# Mutating a nanobody against a PRC-barrel protein

The target is a PRC-barrel domain-containing protein from Methanobacterium.

Target sequence: MKVSDFIGMKVIDSEAREVGKVEDLAVTIKECLVEQIFIATGSTLSKKYFAVKEEDIAAIGDYVQLKFNGEALENKIKVDKLDDLAPKESRFKNLEGKVVLAKEGVEIGKIQDMAIDPEGCLIHNVIISMGGTFNRKQFLISSDDIAEIGDYMILKLSKEQIEQMAVD

Starting nanobody, numbered sequentially along the chain: QLQLQESGPGLVKPSETLSLTCTVSGGPVIGYHLTNSWIRQPPGKGLEWIGHIWYADRTNYNPSLKNRVTISVDTSKNQFSLKLSSVTAADTAVYYCAREDVLEDGSRSRGQGTLVTVSS

Folding the sequences together gives this model.
Amino acid sequence: MKVSDFIGMKVIDSEAREVGKVEDLAVTIKECLVEQIFIATGSTLSKKYFAVKEEDIAAIGDYVQLKFNGEALENKIKVDKLDDLAPKESRFKNLEGKVVLAKEGVEIGKIQDMAIDPEGCLIHNVIISMGGTFNRKQFLISSDDIAEIGDYMILKLSKEQIEQMAVD
Amino acid sequence: QLQLQESGPGLVKPSETLSLTCTVSGGPVIGYHLTNSWIRQPPGKGLEWIGHIWYADRTNYNPSLKNRVTISVDTSKNQFSLKLSSVTAADTAVYYCAREDVLEDGSRSRGQGTLVTVSS
């Protein structure tokens, strides 16, 4: 499942009552981990956020079903800002669009999306886009392809290797 | 029409290597953004992703299994394979092969599954 398809999914409790929506994820790309899933609850004018982990999820289908009932959810810590739950640099919405460099230090593209197993809390692949609006190409990497992540993502792959992998 | 079929022994002894093959028909085993996966379901439990292979030689494995898993492709037979070493009774499951275009919704194909029992 792509993260872009997972974000915005409706969340239900253990009694099939609507709780909110998936807002964002905290990830550790180099460890292949989805660390936390952030749920937005409440109205547009008074949104609150809380975090769940693998152990809190009963199933993922058309909805994200939690193991908690409504009473247990009333007792969860809720915050007004995601910054109170996780650093910006760990959140997918702030990783999307990060510039990606080949091992030569040459810009080759940006993080577009991730393929994940949200029930198993794993990252399967990072999806990289390259090129412009009219000639966009994509390729897949895993954590083993990453040399470093900071302000940029630096790959172990050369520009030539990446170009052989990219597809229109 | 794309079809996937698992084959291999249904019974494996403890400490040995579980070896399964997935035969792909109706399309090539290799393609850009195509991932060839192994998934298992232990009795009474949910599905567990084992790992996948793309670009013929690039792999990603479940961290819990990584030390025991090898996934490979044989392009001449249009097949991909799973080897899981040092098996125990905890590795008893229905094993599925699957294939998907990561960028295309609804592209997932899965085999019917094969039960592998780890027993003396």
């Amino acid at each position: 499942m792509k993260v872009s398809d997972f974000i915005g999914m409706k969340v239900i409790d253990s009694e099939a009552r609507e709780v909110g929506k998936v807002e964002d994820l905290a990830v550790t790309i180099k460890e292949c981990l989805v660390e936390q899933i952030f749920i937005a609850t409440g109205s547009t004018l008074s949104k609150k956020y809380f975090a769940v982990k693998e152990e809190d999820i009963a199933a993922i289908g058309d909805y994200v079903q939690l193991k908690f009932n409504g009473e247990a959810l009333e007792n969860k810590i809720k915050v007004d800002k995601l910054d109170d739950l996780a650093p910006k640099e760990s959140r997918f919405k702030n990783l999307e669009g990060k510039v990606v460099l080949a091992k030569e230090g040459v810009e080759i593209g940006k993080i577009q999306d991730m393929a994940i197993d949200p029930e198993g809390c794993l990252i399967h692949n990072v999806i990289i886009s390259m090129g412009g609006t009219f000639n966009r190409k994509q390729f897949l990497i895993s954590s083993d392809d990453i040399a470093e992540i900071g302000d940029y993502m630096i790959l172990k792959l050369s520009k030539e290797q990446i170009e052989q992998m990219a597809v229109d | 029409q794309l079809q996937l079929q698992e084959s291999g022994p249904g019974l494996v002894k403890p400490s040995e290597t579980l070896s399964l093959t997935c035969t792909v028909s109706g399309g090539p085993v290799i393609g850009y953004h195509l991932t060839n996966s192994w998934i298992r379901q232990p009795p009474g439990k949910g599905l567990e992703w084992i790992g996948h292979i793309w670009y013929a030689d690039r792999t990603n494995y479940n961290p819990s299994l990584k030390n025991r898993v090898t996934i490979s492709v044989d392009t001449s037979k249009n097949q991909f394979s799973l080897k899981l070493s040092s098996v125990t009774a905890a590795d008893t499951a229905v094993y599925y092969c699957a294939r998907e275009d990561v960028l295309e919704d609804g592209s997932r194909s899965r085999g019917q599954g094969t039960l592998v029992t780890v027993s003396s």

Nothing here is tested at the bench: all structures and effects on binding are a model's predictions.

## 1. Thr35Ile and Asp105Ala

In the nanobody, Thr35 of CDR1 grazes target Asn125 and Leu140, while Asp105 of CDR3 lies near another negative charge, target Asp5. What happens if both become nonpolar, through Thr35Ile and Asp105Ala?

The variant is predicted to bind far worse, so the starting design remains the current lead. The model finds no reliable bound arrangement. Removing a repulsion ought to help, which casts suspicion on Ile35, but this round cannot separate the mutations.

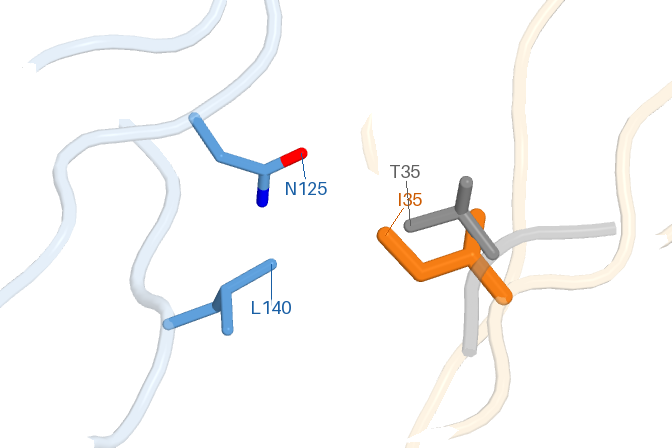
Thr35Ile is shown with the old side chain in gray, the new one in orange, and target Asn125 and Leu140 in blue. Only one of the repeated predictions is pictured each time, with dashes for its possible hydrogen bonds; the description keeps to bonds found in a majority of the models.

## 2. Tyr32Val and Trp54Gln

Tyr32 in CDR1 rests against target Met165 and Val167. Trp54 in CDR2 covers target Leu140, Ile141 and Ser142 and hydrogen-bonds to the Leu140 backbone. Can Tyr32Val and Trp54Gln do these jobs with smaller side chains?

The pair scores far below the current lead and cannot be placed confidently on the target. Glutamine can still donate a hydrogen bond, so the lost aromatic surface is a plausible cause.

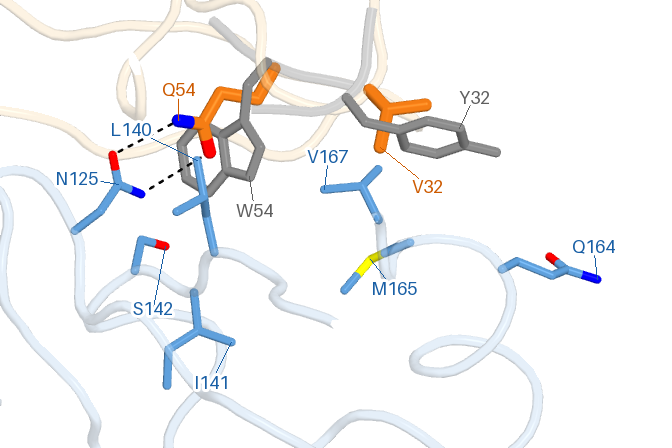
Trp54Gln and Tyr32Val appear with target Leu140, Ile141, Ser142, Met165 and Val167.

## 3. Trp54Leu and Tyr55Phe

While Trp54 lies over target Leu140 to Ser142, its neighbor Tyr55 touches target Met165 and hydrogen-bonds to the backbones of Leu140 and Met165. How do the purely hydrophobic replacements Trp54Leu and Tyr55Phe fare?

They are expected to reduce affinity greatly, and no dependable pose emerges. Neither new side chain can hydrogen-bond, and leucine covers less surface, so either loss may contribute.

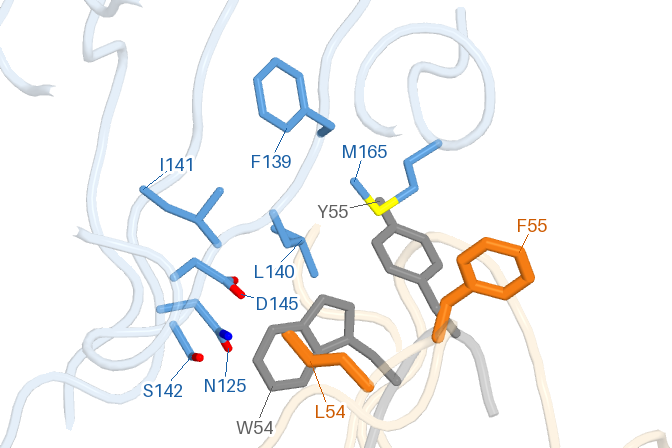
Trp54Leu and Tyr55Phe are drawn near target Phe139 to Ser142 and Met165.

## 4. Arg58Ser and Leu103His

Arg58 in CDR2 forms a salt bridge with target Asp145 and leans on Met165. Leu103 in CDR3 lies against target Ile127 and Gln138. What follows from Arg58Ser with Leu103His?

By the model, this nanobody is far less likely to bind, and its position on the target is uncertain. It gives up both a paired charge and a hydrophobic side chain, and either could account for the drop.

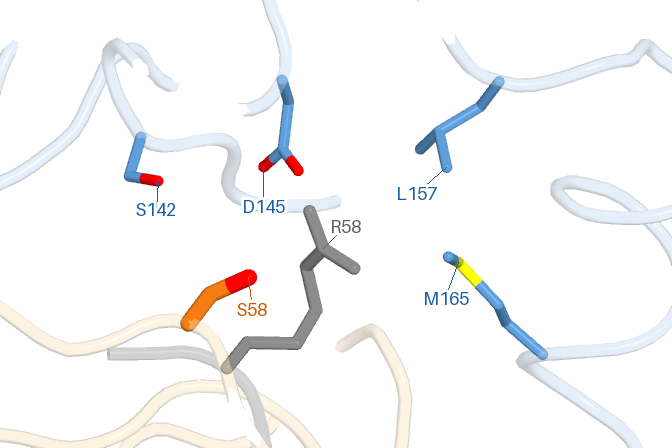
Arg58Ser is shown among target Ser142, Asp145, Leu157 and Met165.

## 5. Tyr32Lys and Asn60Ser

Tyr32 contacts target Met165 and Val167. Asn60 in CDR2 hydrogen-bonds to the backbones of target Ile123 and His124 and touches Ser142. Where do Tyr32Lys and Asn60Ser take the design?

It is predicted to bind better and becomes the current lead. Lys32 keeps the Val167 contact and hydrogen-bonds to the backbone of target Gln164. Ser60 retains the His124 bond, although nanobody Tyr55 loses its bond to target Leu140. Lysine's reach or serine's compactness may be responsible.

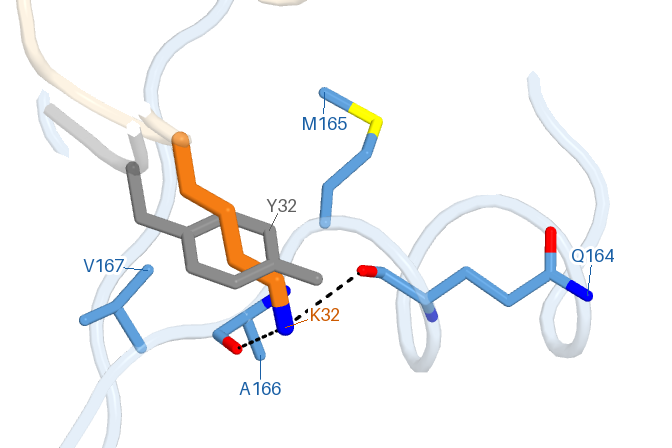
Tyr32Lys sits beside target Gln164 to Val167.

## 6. Thr35Leu and Ser60Arg

Thr35 only brushes target Asn125 and Leu140, and Ser60 bonds to the backbone of target His124. What does added bulk, from Thr35Leu and Ser60Arg, do here?

The result is far inferior by the score. Leu35 makes the same faint contacts as threonine. Arg60 meets target Cys32 and His124 and bonds to the Ile123 backbone, while nanobody Asn62 loses contact with target Leu122. Arginine may disturb the neighboring fit, though Leu35 could also be costly.

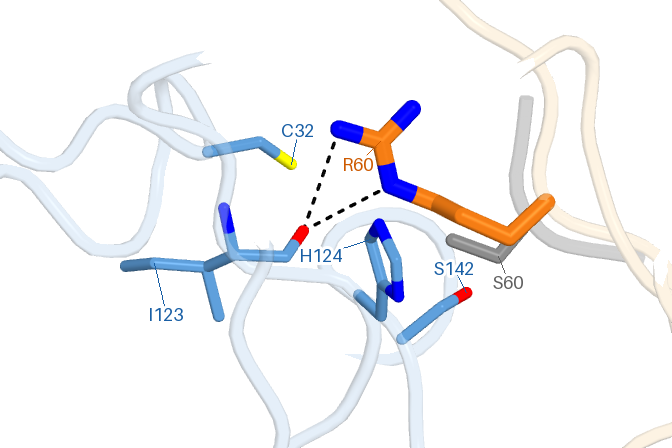
Ser60Arg appears with target Cys32, Ile123, His124 and Ser142.

## 7. Arg58Thr

Arg58 still pairs with target Asp145 and lies along Met165. How does Arg58Thr behave as a lone mutation?

It scores far below the current lead, with no trustworthy bound structure. This round isolates position 58. Short, neutral threonine cannot form the salt bridge, which suggests that arginine's charge and length help anchor CDR2.

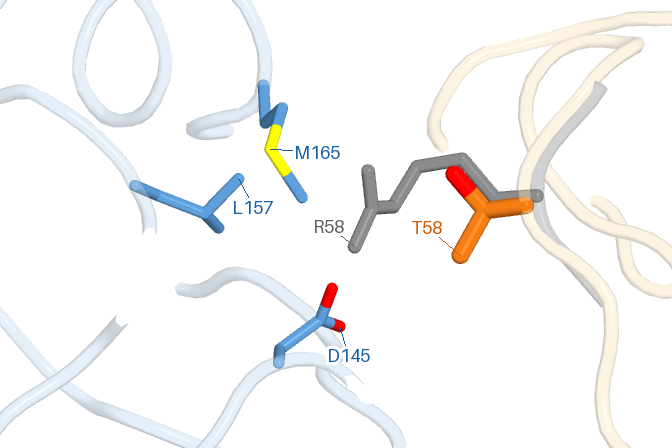
Arg58Thr, laid onto the earlier design's pose, is shown with target Asp145, Leu157 and Met165.

## 8. His52Lys and Ser60Arg

His52 in CDR2 touches target His124 and hydrogen-bonds to Asn125, while Ser60 holds the His124 backbone. What if His52Lys and Ser60Arg bring long, positive side chains to this patch?

Binding is predicted to be far worse, and the model settles on no convincing complex. Both variants carrying Arg60 fare badly, hinting at crowding, but Lys52 may add to the problem.

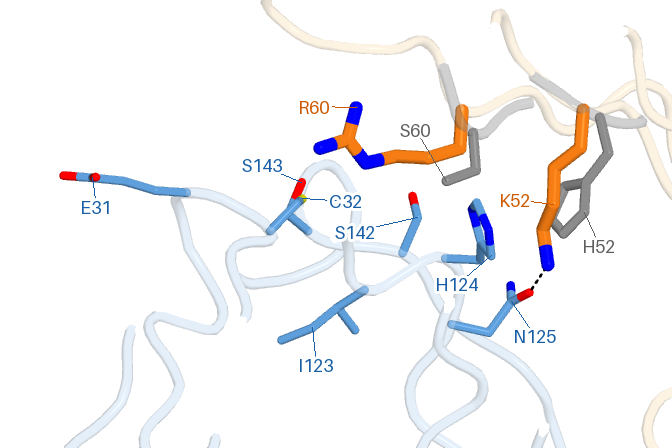
Ser60Arg and His52Lys are drawn with target Glu31, Cys32 and Ile123 to Asn125.

## 9. Trp54His, Tyr55Met and Ser60Thr

In the current lead, Trp54 spans target Leu140 to Ser142, Tyr55 touches target Met165 and bonds to its backbone, and Ser60 bonds to target His124. How do Trp54His, Tyr55Met and Ser60Thr compare?

Together they are expected to reduce affinity. Thr60 preserves the backbone bond, but His54 reaches only Leu140 and Met55 makes no lasting contact. The likeliest cost is the shrunken aromatic surface at positions 54 and 55.

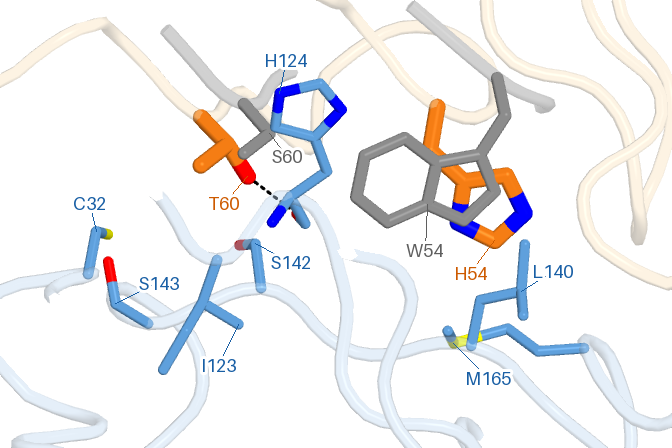
Trp54His and Ser60Thr appear near target His124, Leu140 and Ser142.

## 10. Lys32Ser, Tyr55Phe and Ser60Val

Lys32, Tyr55 and Ser60 hydrogen-bond to the target backbone at Gln164, Met165 and His124, respectively. What is the effect of Lys32Ser, Tyr55Phe and Ser60Val?

The variant scores about level with the current lead, which is kept. Those bonds disappear, but Ser32 still touches target Val167, Phe55 rests on Gln164 and Met165, and Val60 fits against His124 and Ser142. Close packing seems able to stand in for the bonds, although gains and losses could be cancelling.

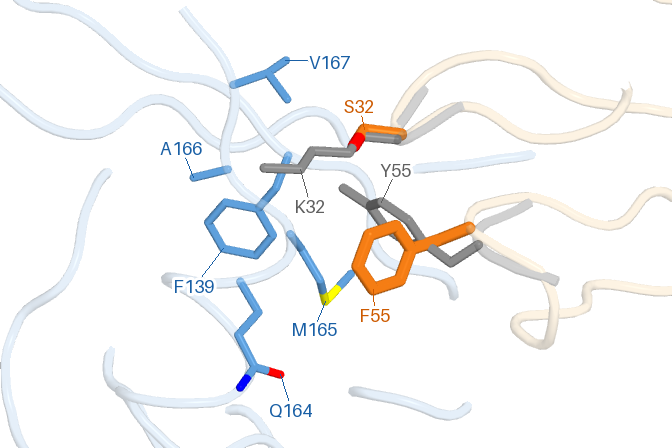
Lys32Ser and Tyr55Phe are shown with target Phe139 and Gln164 to Val167.

## 11. Thr59Ile

Thr59 in CDR2 makes only glancing contact with target Ser142. Does Thr59Ile, which keeps the branched shape and drops the hydroxyl, change anything?

The model rates it less likely to bind. Ile59 makes the same marginal contact, so the contacts do not explain the result.

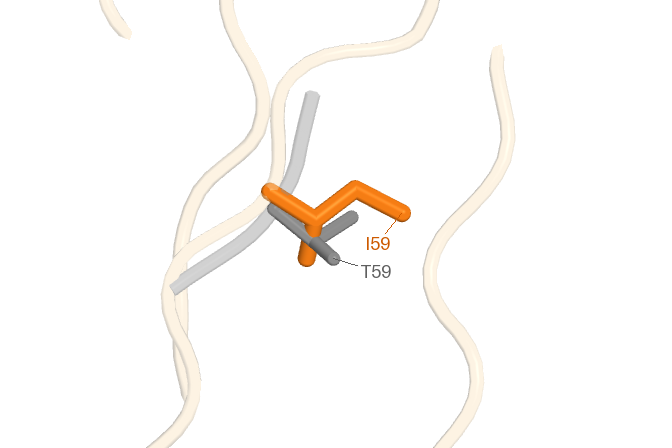
Thr59Ile is shown with no target residue near enough to draw.

## 12. His52Asn

His52 sets its ring against target His124 and hydrogen-bonds to Asn125. What happens when His52Asn exchanges that ring for an amide?

This mutation is expected to enhance affinity and is carried into the current lead. Asn52 keeps the Asn125 bond and gives up the His124 contact. In this design, the backbone of nanobody Thr59 also bonds to target Ser142, so the smaller residue may let CDR2 settle more snugly.

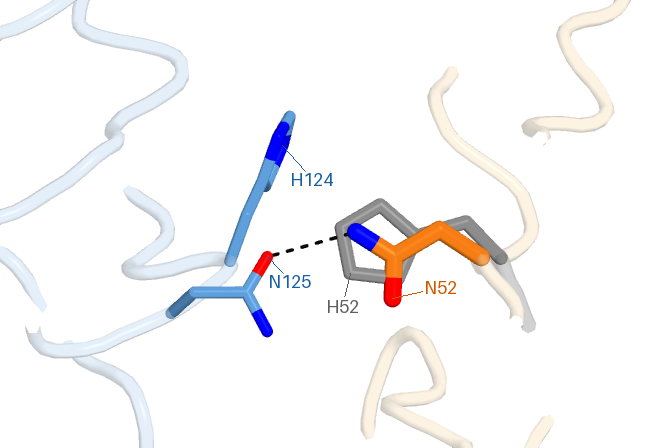
His52Asn is drawn beside target His124 and Asn125.

## 13. Lys32Tyr, Thr59Asn and Leu103Asn

Lys32 bonds to target Gln164 and touches Val167, Thr59 has its backbone bond to target Ser142, and Leu103 covers target Ile127 and Gln138. How does the reversion Lys32Tyr fare alongside Thr59Asn and Leu103Asn?

By the score, it is far inferior to the current lead. Tyr32 keeps only Val167, Asn59 loses the Ser142 bond, and Asn103 scarcely reaches Gln138. Nanobody Val102 also leaves Ile127. Trp54 and Tyr55 gain bonds to the target backbone, apparently too little to compensate. Lost hydrophobic contact in CDR3 is one likely contributor.

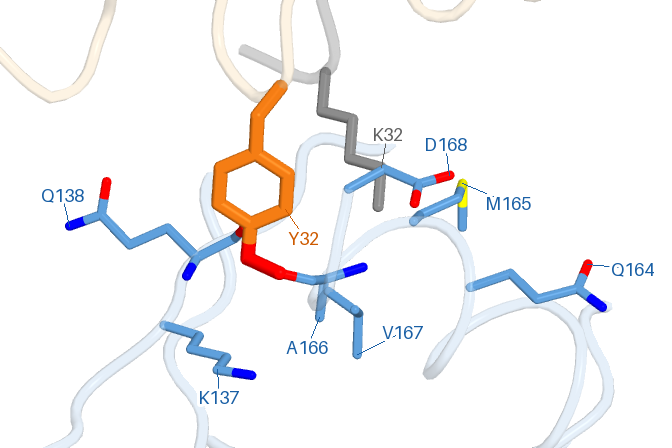
Lys32Tyr appears with target Gln138 and Gln164 to Asp168.

## 14. Leu103Tyr and Asp105Tyr

Leu103 sits on target Ile127 and Gln138, and Asp105 remains near target Asp5. What do the rings of Leu103Tyr and Asp105Tyr bring to CDR3?

The design is predicted to bind worse. Tyr103 adds contacts with target Leu140 and Val167, Tyr105 rests on Asp5, and Trp54 and Tyr55 gain bonds to the target backbone. However, nanobody Val102 loses Ile127, and Lys32 loses its bond to target Gln164. The added bulk may displace contacts worth more than those it creates.

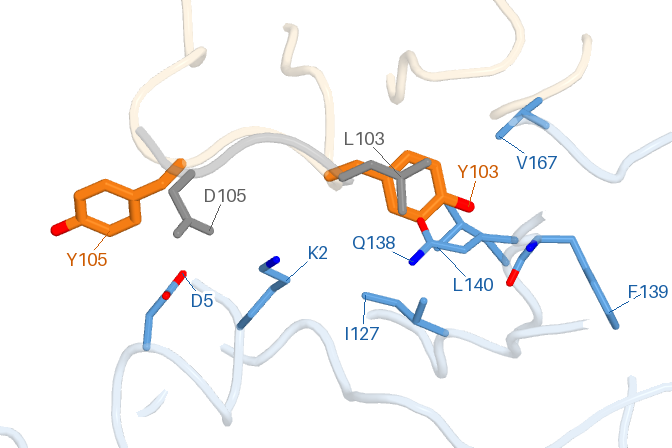
Leu103Tyr and Asp105Tyr are shown with target Asp5, Ile127, Gln138, Leu140 and Val167.

## 15. Trp54Leu and Leu103Trp

Trp54 lies across target Leu140 to Ser142, and Leu103 across target Ile127 and Gln138. What if they trade side chains, as Trp54Leu and Leu103Trp?

The swap scores far below the current lead. Yet Leu54 adds target Asn125, Trp103 adds Phe139 and Leu140, and nanobody Lys32 and Arg58 gain contacts too. The contacts do not account for the drop, though it fits a preference for a large ring at 54 and leucine at 103.

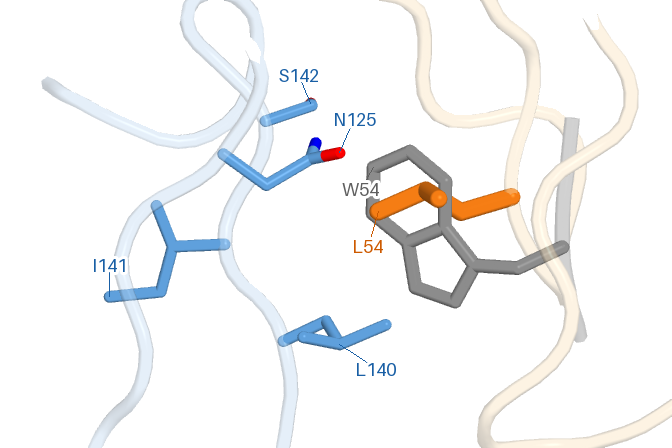
Trp54Leu is drawn against target Asn125 and Leu140 to Ser142.

## 16. Val29Ile, Trp54Tyr and Asp105Lys

Val29 in CDR1 has no stable contact with the target, Trp54 covers target Leu140 to Ser142, and Asp105 faces the like charge of target Asp5. What comes of Val29Ile, Trp54Tyr and Asp105Lys?

The combination is superior by the score and becomes the current lead. Tyr54 stays on Leu140 and Ile141 and hydrogen-bonds to the Ser142 backbone, while Tyr55 regains its Leu140 bond and packs there too. Lys105 only skims Asp5, and Ile29 still makes no steady contact. Lys32 trades its target Gln164 bond for contact with Asp168, and nanobody His33 leaves target Val167. Better CDR2 bonding and relief of charge repulsion are both plausible causes, but neither is isolated.

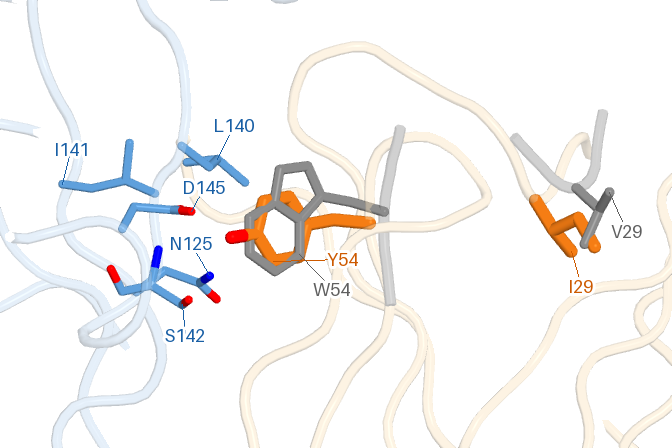
Trp54Tyr and Val29Ile appear with target Asn125, Leu140 to Ser142 and Asp145.

## What the target wants from a binder

The best design overall comes from round 16. It carries Val29Ile, Tyr32Lys, His52Asn, Trp54Tyr, Asn60Ser and Asp105Lys, has a confidently modelled interface, and is predicted to bind far better than the starting nanobody.

Final sequence: QLQLQESGPGLVKPSETLSLTCTVSGGPIIGKHLTNSWIRQPPGKGLEWIGNIYYADRTSYNPSLKNRVTISVDTSKNQFSLKLSSVTAADTAVYYCAREDVLEKGSRSRGQGTLVTVSS

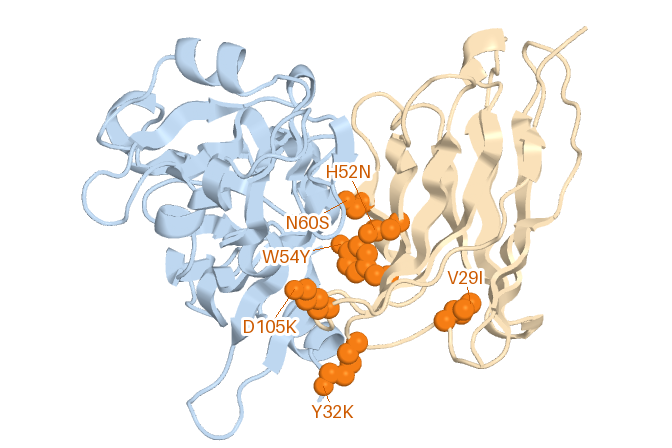
The whole final complex shows the target in pale blue and the nanobody in pale orange, with side chains that differ from the start as orange spheres.

The predictions favor an interface centered on CDR2. Arg58, paired with target Asp145, has direct support from a single mutation, as does compact, polar Asn52 facing target Asn125. Large aromatic side chains appear to suit positions 54 and 55, where tyrosines cover target Leu140, Ile141 and Met165 and bond to the target backbone.

Around that center, the favored designs keep hydrophobic Val102 and Leu103 on target Ile127. Position 60 seems to accept small side chains, position 32 tolerates variety, and removing the negative charge at 105 may help. Nanobody His33 on target Gln138, Trp49 on Leu122 and His124, and Lys66 paired with Asp144 appear in both the starting and final designs, but no round tests them.

The predictions argue against replacing Arg58 with a short neutral residue or Thr59 with isoleucine. Less directly, since these mutations come in combinations, they disfavor smaller side chains than tyrosine at 54, long positive ones at 52 and 60, larger hydrophobic ones at 35, and polar or aromatic replacements for Leu103. Additional contacts alone do not ensure better predicted binding.